Editing a nanobody against a Pseudomonas DUF1795 protein

The target, a DUF1795 domain-containing protein from Pseudomonas: MARYLTQDLNVDLGDEMPEDTTLNMLQFRERQTTLVIARSALPEHQTLDEAYAFQLDLLHKRLAALTCTDPVTVFIGKDKPVEGREAVLQFTHANKPMYQLQLACQLPGQQRLLVLNYSKHSALSEADIGHWRAIKDSLHFA

The starting nanobody: QVQLVESGGGLVQVGGSLRLSCVVSGSINVLSLLGWYRQAPGKRREMVADIINGIIINYAGSVKGRFTISRDNAKKTSYLQMNNVKPEDTGVYYCRLESPNDYWGQGTQVTVSS

In silico complex, binder last:
């Protein structure tokens, strides 16, 4: 039984499990931060490390003044630690500074990526970092 | 295999609007570049707009404020909304996906008439 829950909806989607292709954009107006959750397939024979390295190389080619940390391994989720890769990015986009925490992981037992981006147009405060950690620690994987 | 098919090109008057579509077949890795390029006769193919990692949007300076790139994940479609078009916007518009293989569509002609 596939159910879909949002802030405004609780929908019974019936017996067929849909492929979730949604992108969530959640804005925290008081914090001035944005959380984006993106989903996709992970192509056969492509590892998480390869996908993550490719996109970093792509960003270096397309974004001027990009600085980023080397990706680190992180473990996310409360009950079952899921392995992911995280980097801290700083760049200028559309004449505005962008500060971004980027996490990608492969969903357990699936050829699917989950990508979380937490961003702000000014330096991330300790409170912002705390919020990001709380989000990561709260994840439950279905 | 991934295939890209553009549509929506045609004749448009100066100052008018046109919407291009690119339907992507196959699976799209969100850690990718999805974009629009154009080529005028006798010129090199140039970037018009792209989306990197599904969220980082870039525009060429010549189209900024006039063109908008977007995507519809459910339809696996990228859109290029062209507003206030100018004669220099004339050319063949190509959809591109880099993930990590580099895929291009066949192109769709846009002609801006005065």
């Amino acid at each position: 039984m596939a159910r879909y829950l949002t802030q405004d909806l609780n929908v019974d989607l019936g017996d067929e499990m849909p492929e979730d292709t949604t992108l969530n954009m959640l804005q925290f107006r008081e914090r001035q931060t944005t959380l984006v959750i993106a989903r996709s397939a992970l192509p056969e024979h492509q590892t998480l490390d390869e996908a993550y390295a490719f996109q970093l190389d792509l960003l270096h080619k397309r974004l001027a003044a990009l600085t980023c940390t080397d990706p680190v391994t992180v473990f996310i989720g409360k009950d079952k630690p899921v392995e992911g890769r995280e980097a801290v990015l700083q760049f200028t986009h559309a004449n505005k500074p962008m500060y971004q925490l980027q996490l990608a992981c492969q969903l357990p037992g699936q050829q699917r990526l989950l990508v979380l981006n937490y961003s702000k147009h000014s330096a991330l405060s300790e409170a912002d970092i705390g919020h990001w950690r709380a989000i990561k620690d709260s994840l439950h994987f279905a | 295999q991934v295939q890209l098919v553009e549509s929506g090109g045609g004749l448009v008057q100066v100052g008018g609007s046109l919407r291009l579509s690119c339907v992507v077949s196959g699976s799209i890795n969100v850690l990718s570049l999805l974009g629009w390029y154009r080529q005028a006769p006798g010129k090199r193919r140039e970037m018009v707009a792209d989306i990197i990692n599904g969220i980082i949007i870039n525009y060429a300076g010549s189209v900024k404020g006039r063109f908008t790139i977007s995507r519809d994940n459910a339809k696996k479609t990228s859109y290029l909304q062209m507003n206030n078009v100018k004669p220099e916007d004339t050319g063949v518009y190509y959809c591109r996906l880099e993930s990590p293989n580099d895929y291009w569509g066949q192109g769709t002609q846009v002609t801006v008439s005065s």

The site combines a helix bearing target F54, Q55, L58, L59 and R62 with strands bearing S40, H93, L113 and V115. The binder's CDR1 reaches between helix and strands, CDR2 lies around target R62 and H93, and CDR3 rests against target F54. Numbering runs sequentially along each chain, without an antibody scheme. Every structure and effect here comes from a prediction model, and no binding was measured. Each mutant is compared with the parent, the best design so far.

We begin with binder edits S32->L/E98->F. In CDR1, S32 grazes target L58, while E98 in CDR3 rests on target F54. The result is a predicted loss. The model cannot place this mutant reliably, so there are no new contacts to interpret, and either bulky replacement could be responsible.

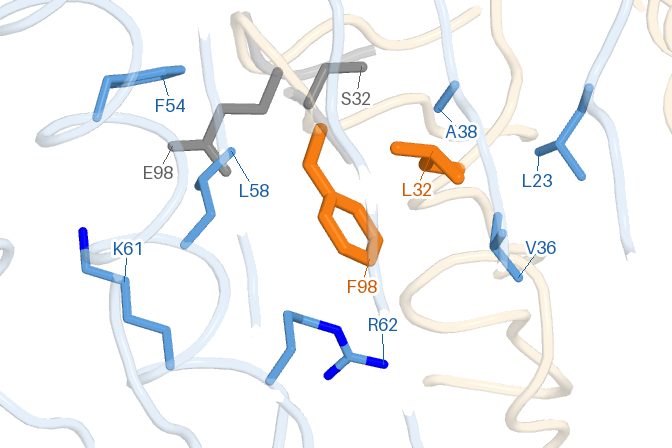
S32->L/E98->F near target F54, L58 and R62, with old side chains gray, new ones orange and target residues blue. In every panel, a dashed line is a polar contact in that particular model; only those that persist from model to model count as bonds in the text.

L33->V shortens a CDR1 side chain that lies against target L58 and R62. Predicted binding is essentially unchanged, and the parent stays. Valine keeps the L58 contact but leaves R62, which forms a salt bridge with binder E98. These and other small shifts seem to cancel.

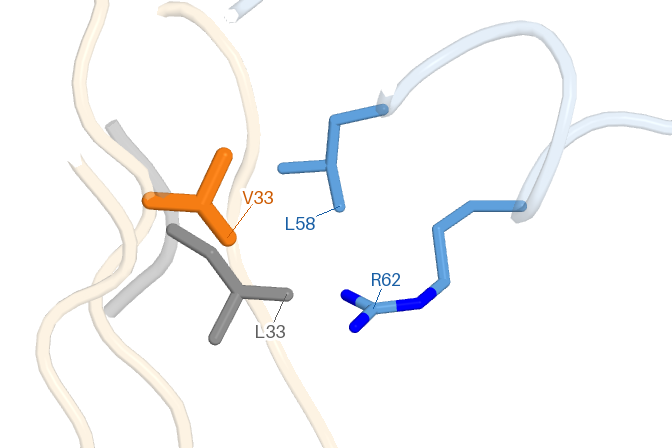
L33->V beside target L58 and R62.

L33->A cuts the same leucine, with its contacts to target L58 and R62, down to a methyl group. The modelled interaction gets stronger, and this becomes the parent. Alanine only brushes L58, and binder E98 again pairs with R62. A small residue may let the charged groups settle together, but valine allows that bridge too, so the bridge alone does not explain the gain.

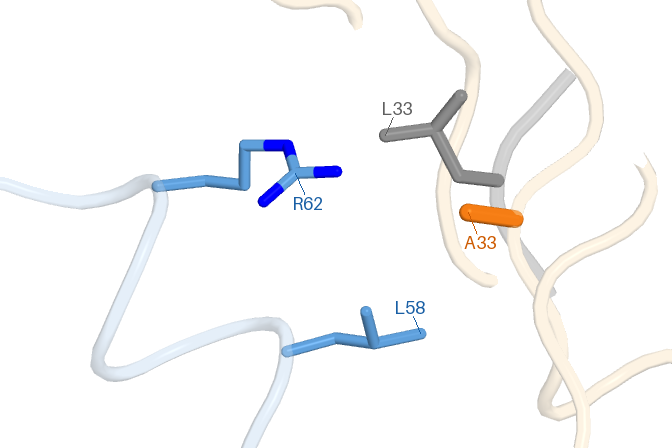
L33->A with target L58 and R62.

Next comes N29->S/I52->L. N29 in CDR1 hydrogen-bonds to target Q46, and I52 in CDR2 touches target L58, L59 and R62. This mutant is predicted to bind more tightly, and both edits are kept. S29 sits against target P43, L52 trades target L58 for L63, and binder I56 reaches target F91. CDR2 may fit this nonpolar patch better, though the edits cannot be credited separately.

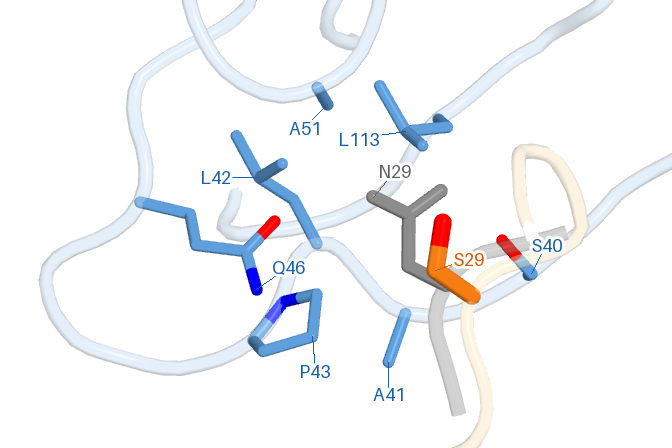
N29->S among target S40, P43 and Q46.

N53->D puts a charge on the CDR2 residue that hydrogen-bonds to target Q55. The modelled interaction gets weaker. D53 loses that bond and merely skims target L23, while binder I56 leaves target F91. Aspartate has asparagine's shape but lacks its hydrogen-bond donor and is costlier to bury, so a neutral amide probably suits this spot better.

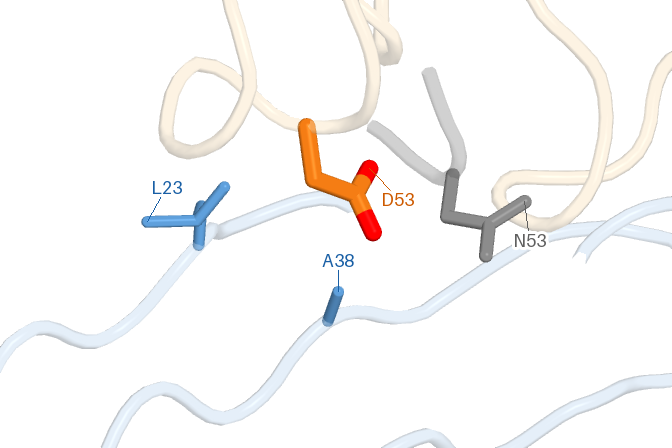
N53->D near target L23 and A38, with the old binder laid onto the new pose.

In L31->F/A33->L/I56->L, all the edits are nonpolar. L31 nestles among target A51, Y52, Q55, L113 and V115, A33 touches target L58, and I56 meets target L63, F91 and H93. Together they give a predicted loss. F31 adds target A104, but L56 gives up L63. L33 returns to target R62, which loses its bonds to binder E98 and framework Y37. Crowding around R62 is a plausible cause, though not an isolated one.

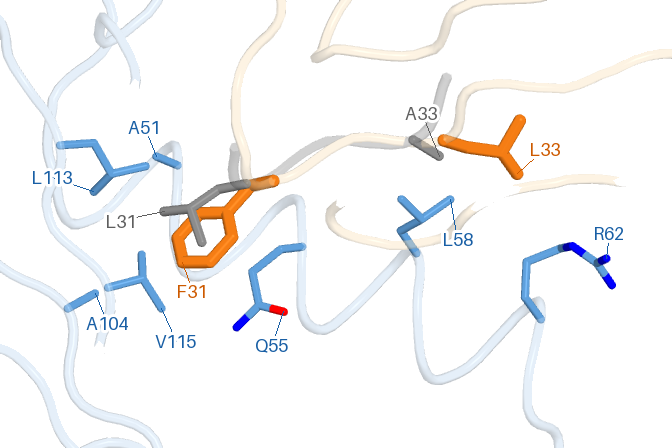
L31->F/A33->L amid target A51, Q55, L58, R62 and A104.

D50->Y/P100->M replaces a CDR2 aspartate that forms a salt bridge with target R62, and a CDR3 proline touching target Q46 and F54. The mutant is predicted to bind much more weakly. Y50 leans on R62 but cannot balance its charge. M100 adds target E50, while binder E98 leaves F54. Both the missing bridge and the loss of proline's rigidity could contribute.

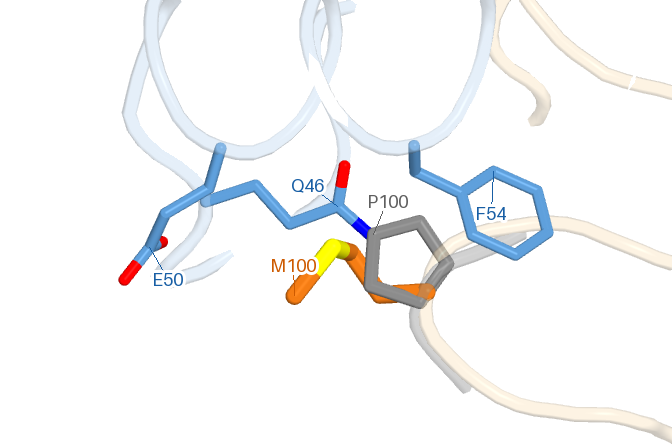
P100->M beside target Q46, E50 and F54.

L31->F/L52->M changes the leucine in the pocket between target A51 and V115 and the one lying on target L59, R62 and L63. The modelled interaction weakens. F31 extends to target Q102 and A104, M52 swaps target L59 for L58, and binder I56 leaves target F91. Both mutants with F31 lose despite its wider reach, suggesting that the ring is too large, although it is never tested alone.

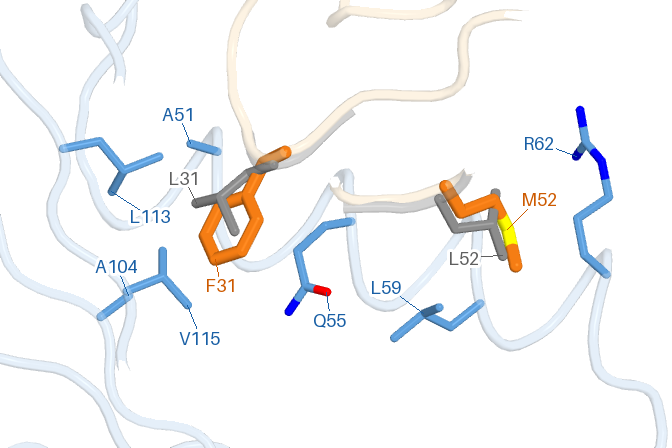
L31->F/L52->M with target A51, Q55, L59, R62 and A104.

R96->K/E98->L alters CDR3. R96 sits close to the like charge of target R62, while E98 bridges to R62 and touches target F54 and L58. A large predicted loss follows. K96 has no lasting target contact, and L98 keeps F54 and L58 but cannot form the bridge. Losing that charge pair probably outweighs any relief from repulsion, though R96 may have a role of its own.

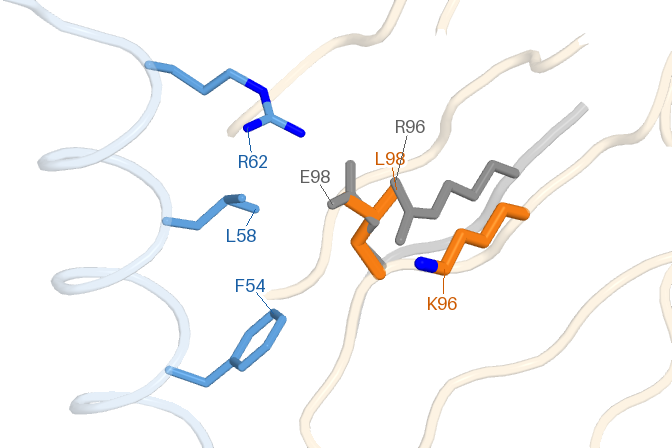
R96->K/E98->L near target F54, L58 and R62.

S99->T adds a methyl group to a CDR3 residue in light contact with target Q46 and F54. The prediction hardly moves, and the parent is retained. Threonine makes the same glancing contacts, as might be expected at the rim of an interface.

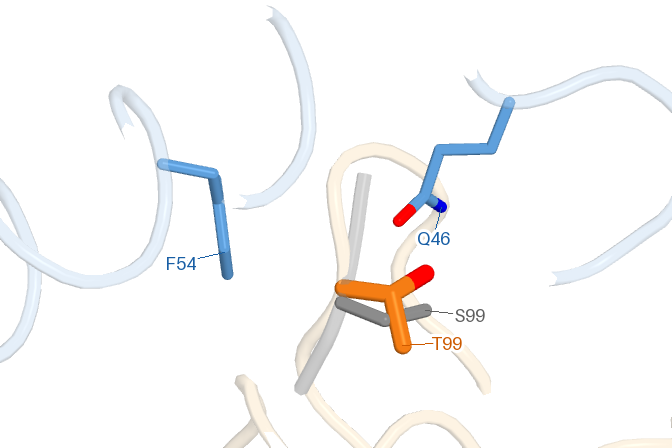
S99->T beside target Q46 and F54.

S32->D/S99->T repeats that edit and also changes the serine grazing target L58. This mutant is predicted to bind more weakly. D32 brushes target Q46 instead, T99 behaves as before, and binder S29 leaves target P43. Since T99 alone is neutral, the aspartate is the likely cause, perhaps because its charge sits poorly beside the helix's nonpolar face.

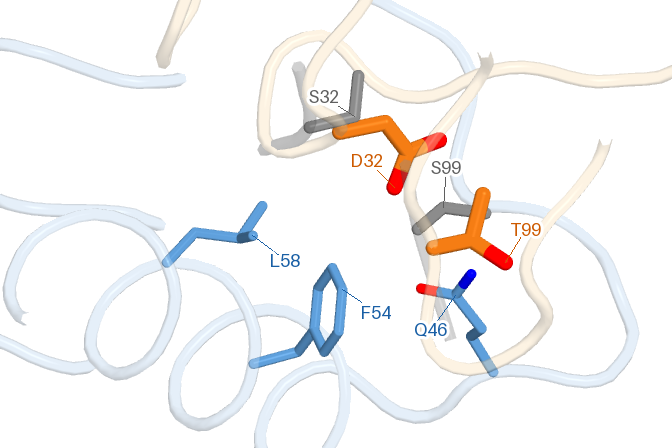
S32->D/S99->T near target Q46, F54 and L58.

I28->H/V30->H/I56->T spans CDR1 and CDR2. I28 skims target S40 and A41, V30 touches target S40 and V115 with a backbone hydrogen bond to S40, and I56 lies on target L63, F91 and H93. The predicted loss is large, and the model finds no dependable placement. Making the closely fitted positions 30 and 56 more polar may be the problem, but no contacts are available to confirm it.

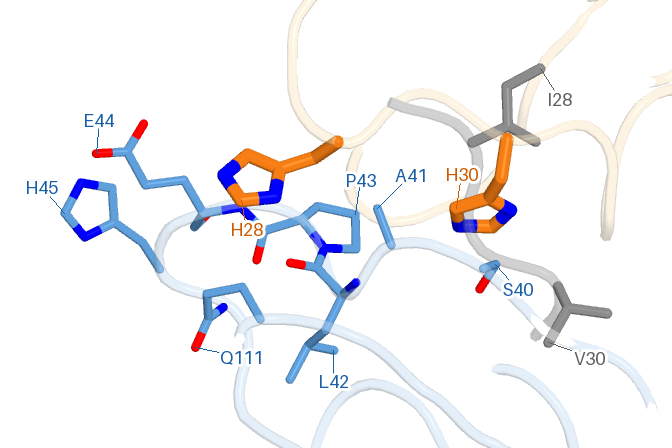
I28->H/V30->H near target S40, A41 and P43, with the mutant laid onto the earlier design's pose.

I28->Y/N101->R changes that same lightly touching isoleucine, near target S40 and A41, and a CDR3 asparagine with no persistent target contact. The pair gives a predicted gain and forms the new parent. Y28 also brushes target P43, R101 remains unengaged, and framework N73 settles against target T21. Other contacts disappear, including the bond from binder Y37 to target R62, so the contacts offer no clear explanation.

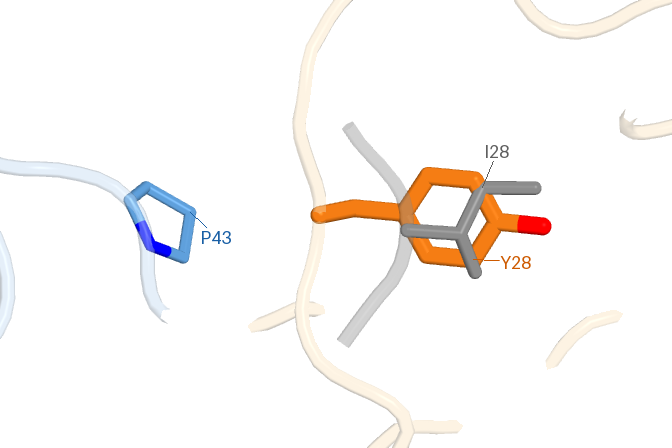
I28->Y beside target P43.

L31->I/S32->G edits neighbours in CDR1. L31 fills the pocket of target A51, Y52, Q55, L113 and V115, and S32 grazes target F54 and L58. The modelled interaction gets much weaker. G32 keeps its light contacts, but I31 retains only Q55 and V115. Isoleucine branches closer to the backbone than leucine and probably cannot fill the pocket as deeply.

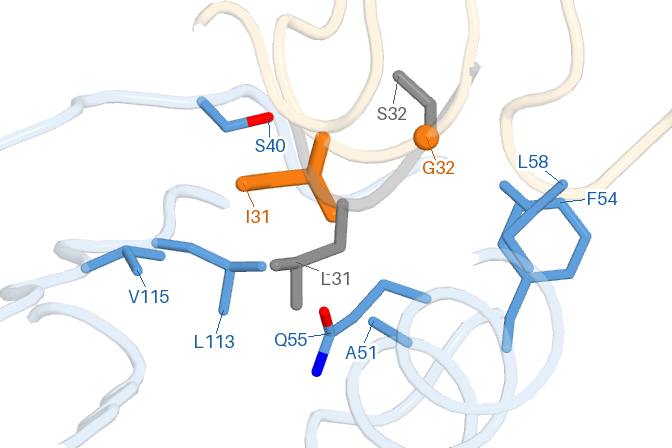
L31->I/S32->G among target A51, F54, Q55, L113 and V115.

L52->M/N53->G replaces the leucine on target L59, R62 and L63 and the asparagine bonded to target Q55. Here the predicted loss is large. M52 keeps the same partners, but G53 has no side chain to bond with Q55, and binder N58 loses its hydrogen bond to target H93. This agrees with the aspartate result at position 53, although methionine may share the blame.

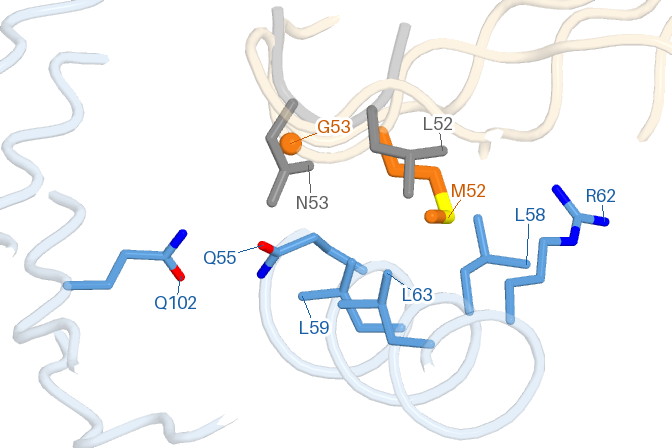
L52->M/N53->G with target Q55, L59, R62 and L63.

S27->D/S32->G/S99->T changes three marginal serines. S27 lightly touches target A41 and P43, S32 target F54 and L58, and S99 target Q46 and F54. The mutant is predicted to bind more tightly and takes over as parent. D27 rests on A41, G32 also skims target Q55, and T99 keeps its contacts. Binder Y37 regains target R62, and binder R101 meets target H45. No edit can be singled out, but glycine is evidently tolerated here, which further implicates I31 in the earlier loss.

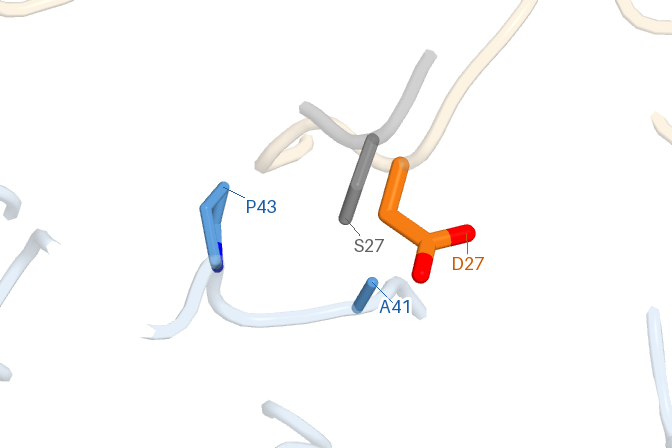
S27->D beside target A41 and P43.

D27->L makes the CDR1 residue resting on target A41 nonpolar. The modelled interaction becomes far weaker. L27 adds target P43, but binder V30 loses its packing against target S40, and binder L31 loses target A51 and Y52. An extra contact at the edge seems to pull the loop out of its deeper seat.

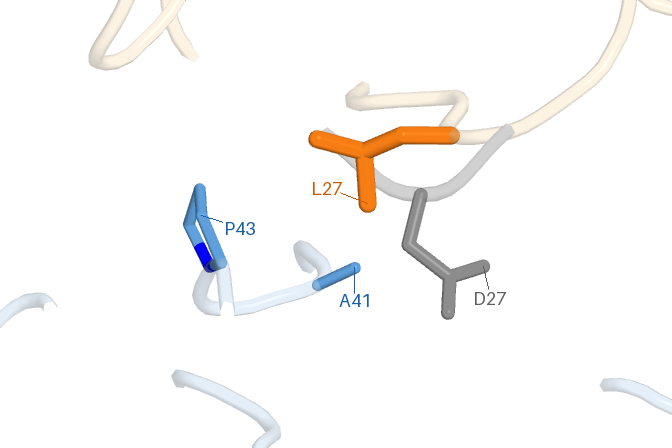
D27->L with target A41 and P43.

Y28->M/A33->L replaces a tyrosine brushing target S40, A41 and P43 and an alanine just reaching target L58 and R62. This mutant is predicted to bind far more weakly. M28 grazes only S40, and L33 presses on L58. Binder L31 loses target Y52, and binder Y37 loses its bond to R62. Leucine again looks too bulky at 33, though removing the tyrosine may also matter.

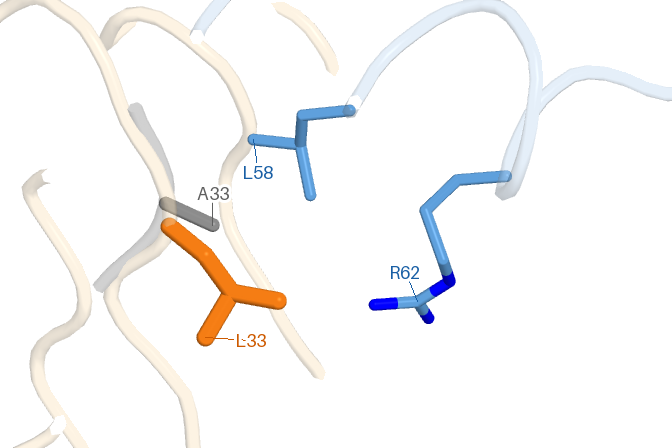
A33->L beside target L58 and R62.

The best design carries S27->D/I28->Y/N29->S/S32->G/L33->A/I52->L/S99->T/N101->R. It shows a large predicted gain over the start, with a confidently modelled interface.

Its sequence: QVQLVESGGGLVQVGGSLRLSCVVSGDYSVLGALGWYRQAPGKRREMVADILNGIIINYAGSVKGRFTISRDNAKKTSYLQMNNVKPEDTGVYYCRLETPRDYWGQGTQVTVSS

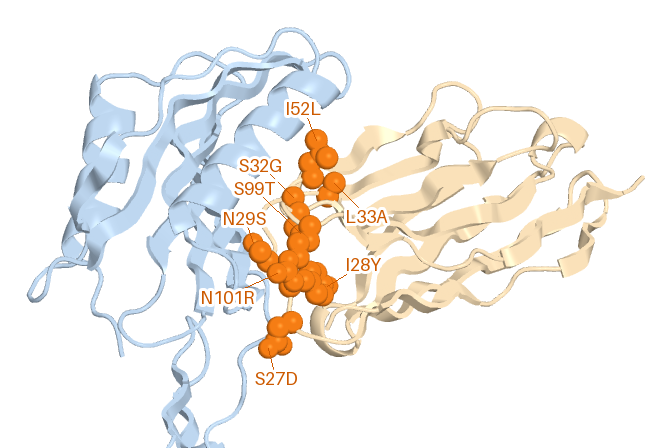
The whole final complex, with the target pale blue, the binder pale orange and side chains that differ from the start as orange spheres.

For this target, the predictions favor well-fitted aliphatic side chains at the core: binder L31 between helix and strands, V30 against target S40, L52 on target L59 and L63, and I56 on target F91 and H93. Backbone hydrogen bonds from binder V30 to target S40 and binder I57 to target H93 accompany them. They also favor acidic binder D50 and E98 around target R62, a small residue at binder 33, and a neutral amide at binder 53 facing target Q55. At the rim, binder 27 does better with serine or aspartate, and binder 99 accepts serine or threonine.

The predictions argue against removing either acid, replacing binder N53, putting phenylalanine or isoleucine at 31, leucine at 27 or 33, or aspartate at 32. Several of these warnings rest on combined edits and remain tentative. Throughout, added contacts seem to count for little when they disturb the L31 pocket or the partners of target R62.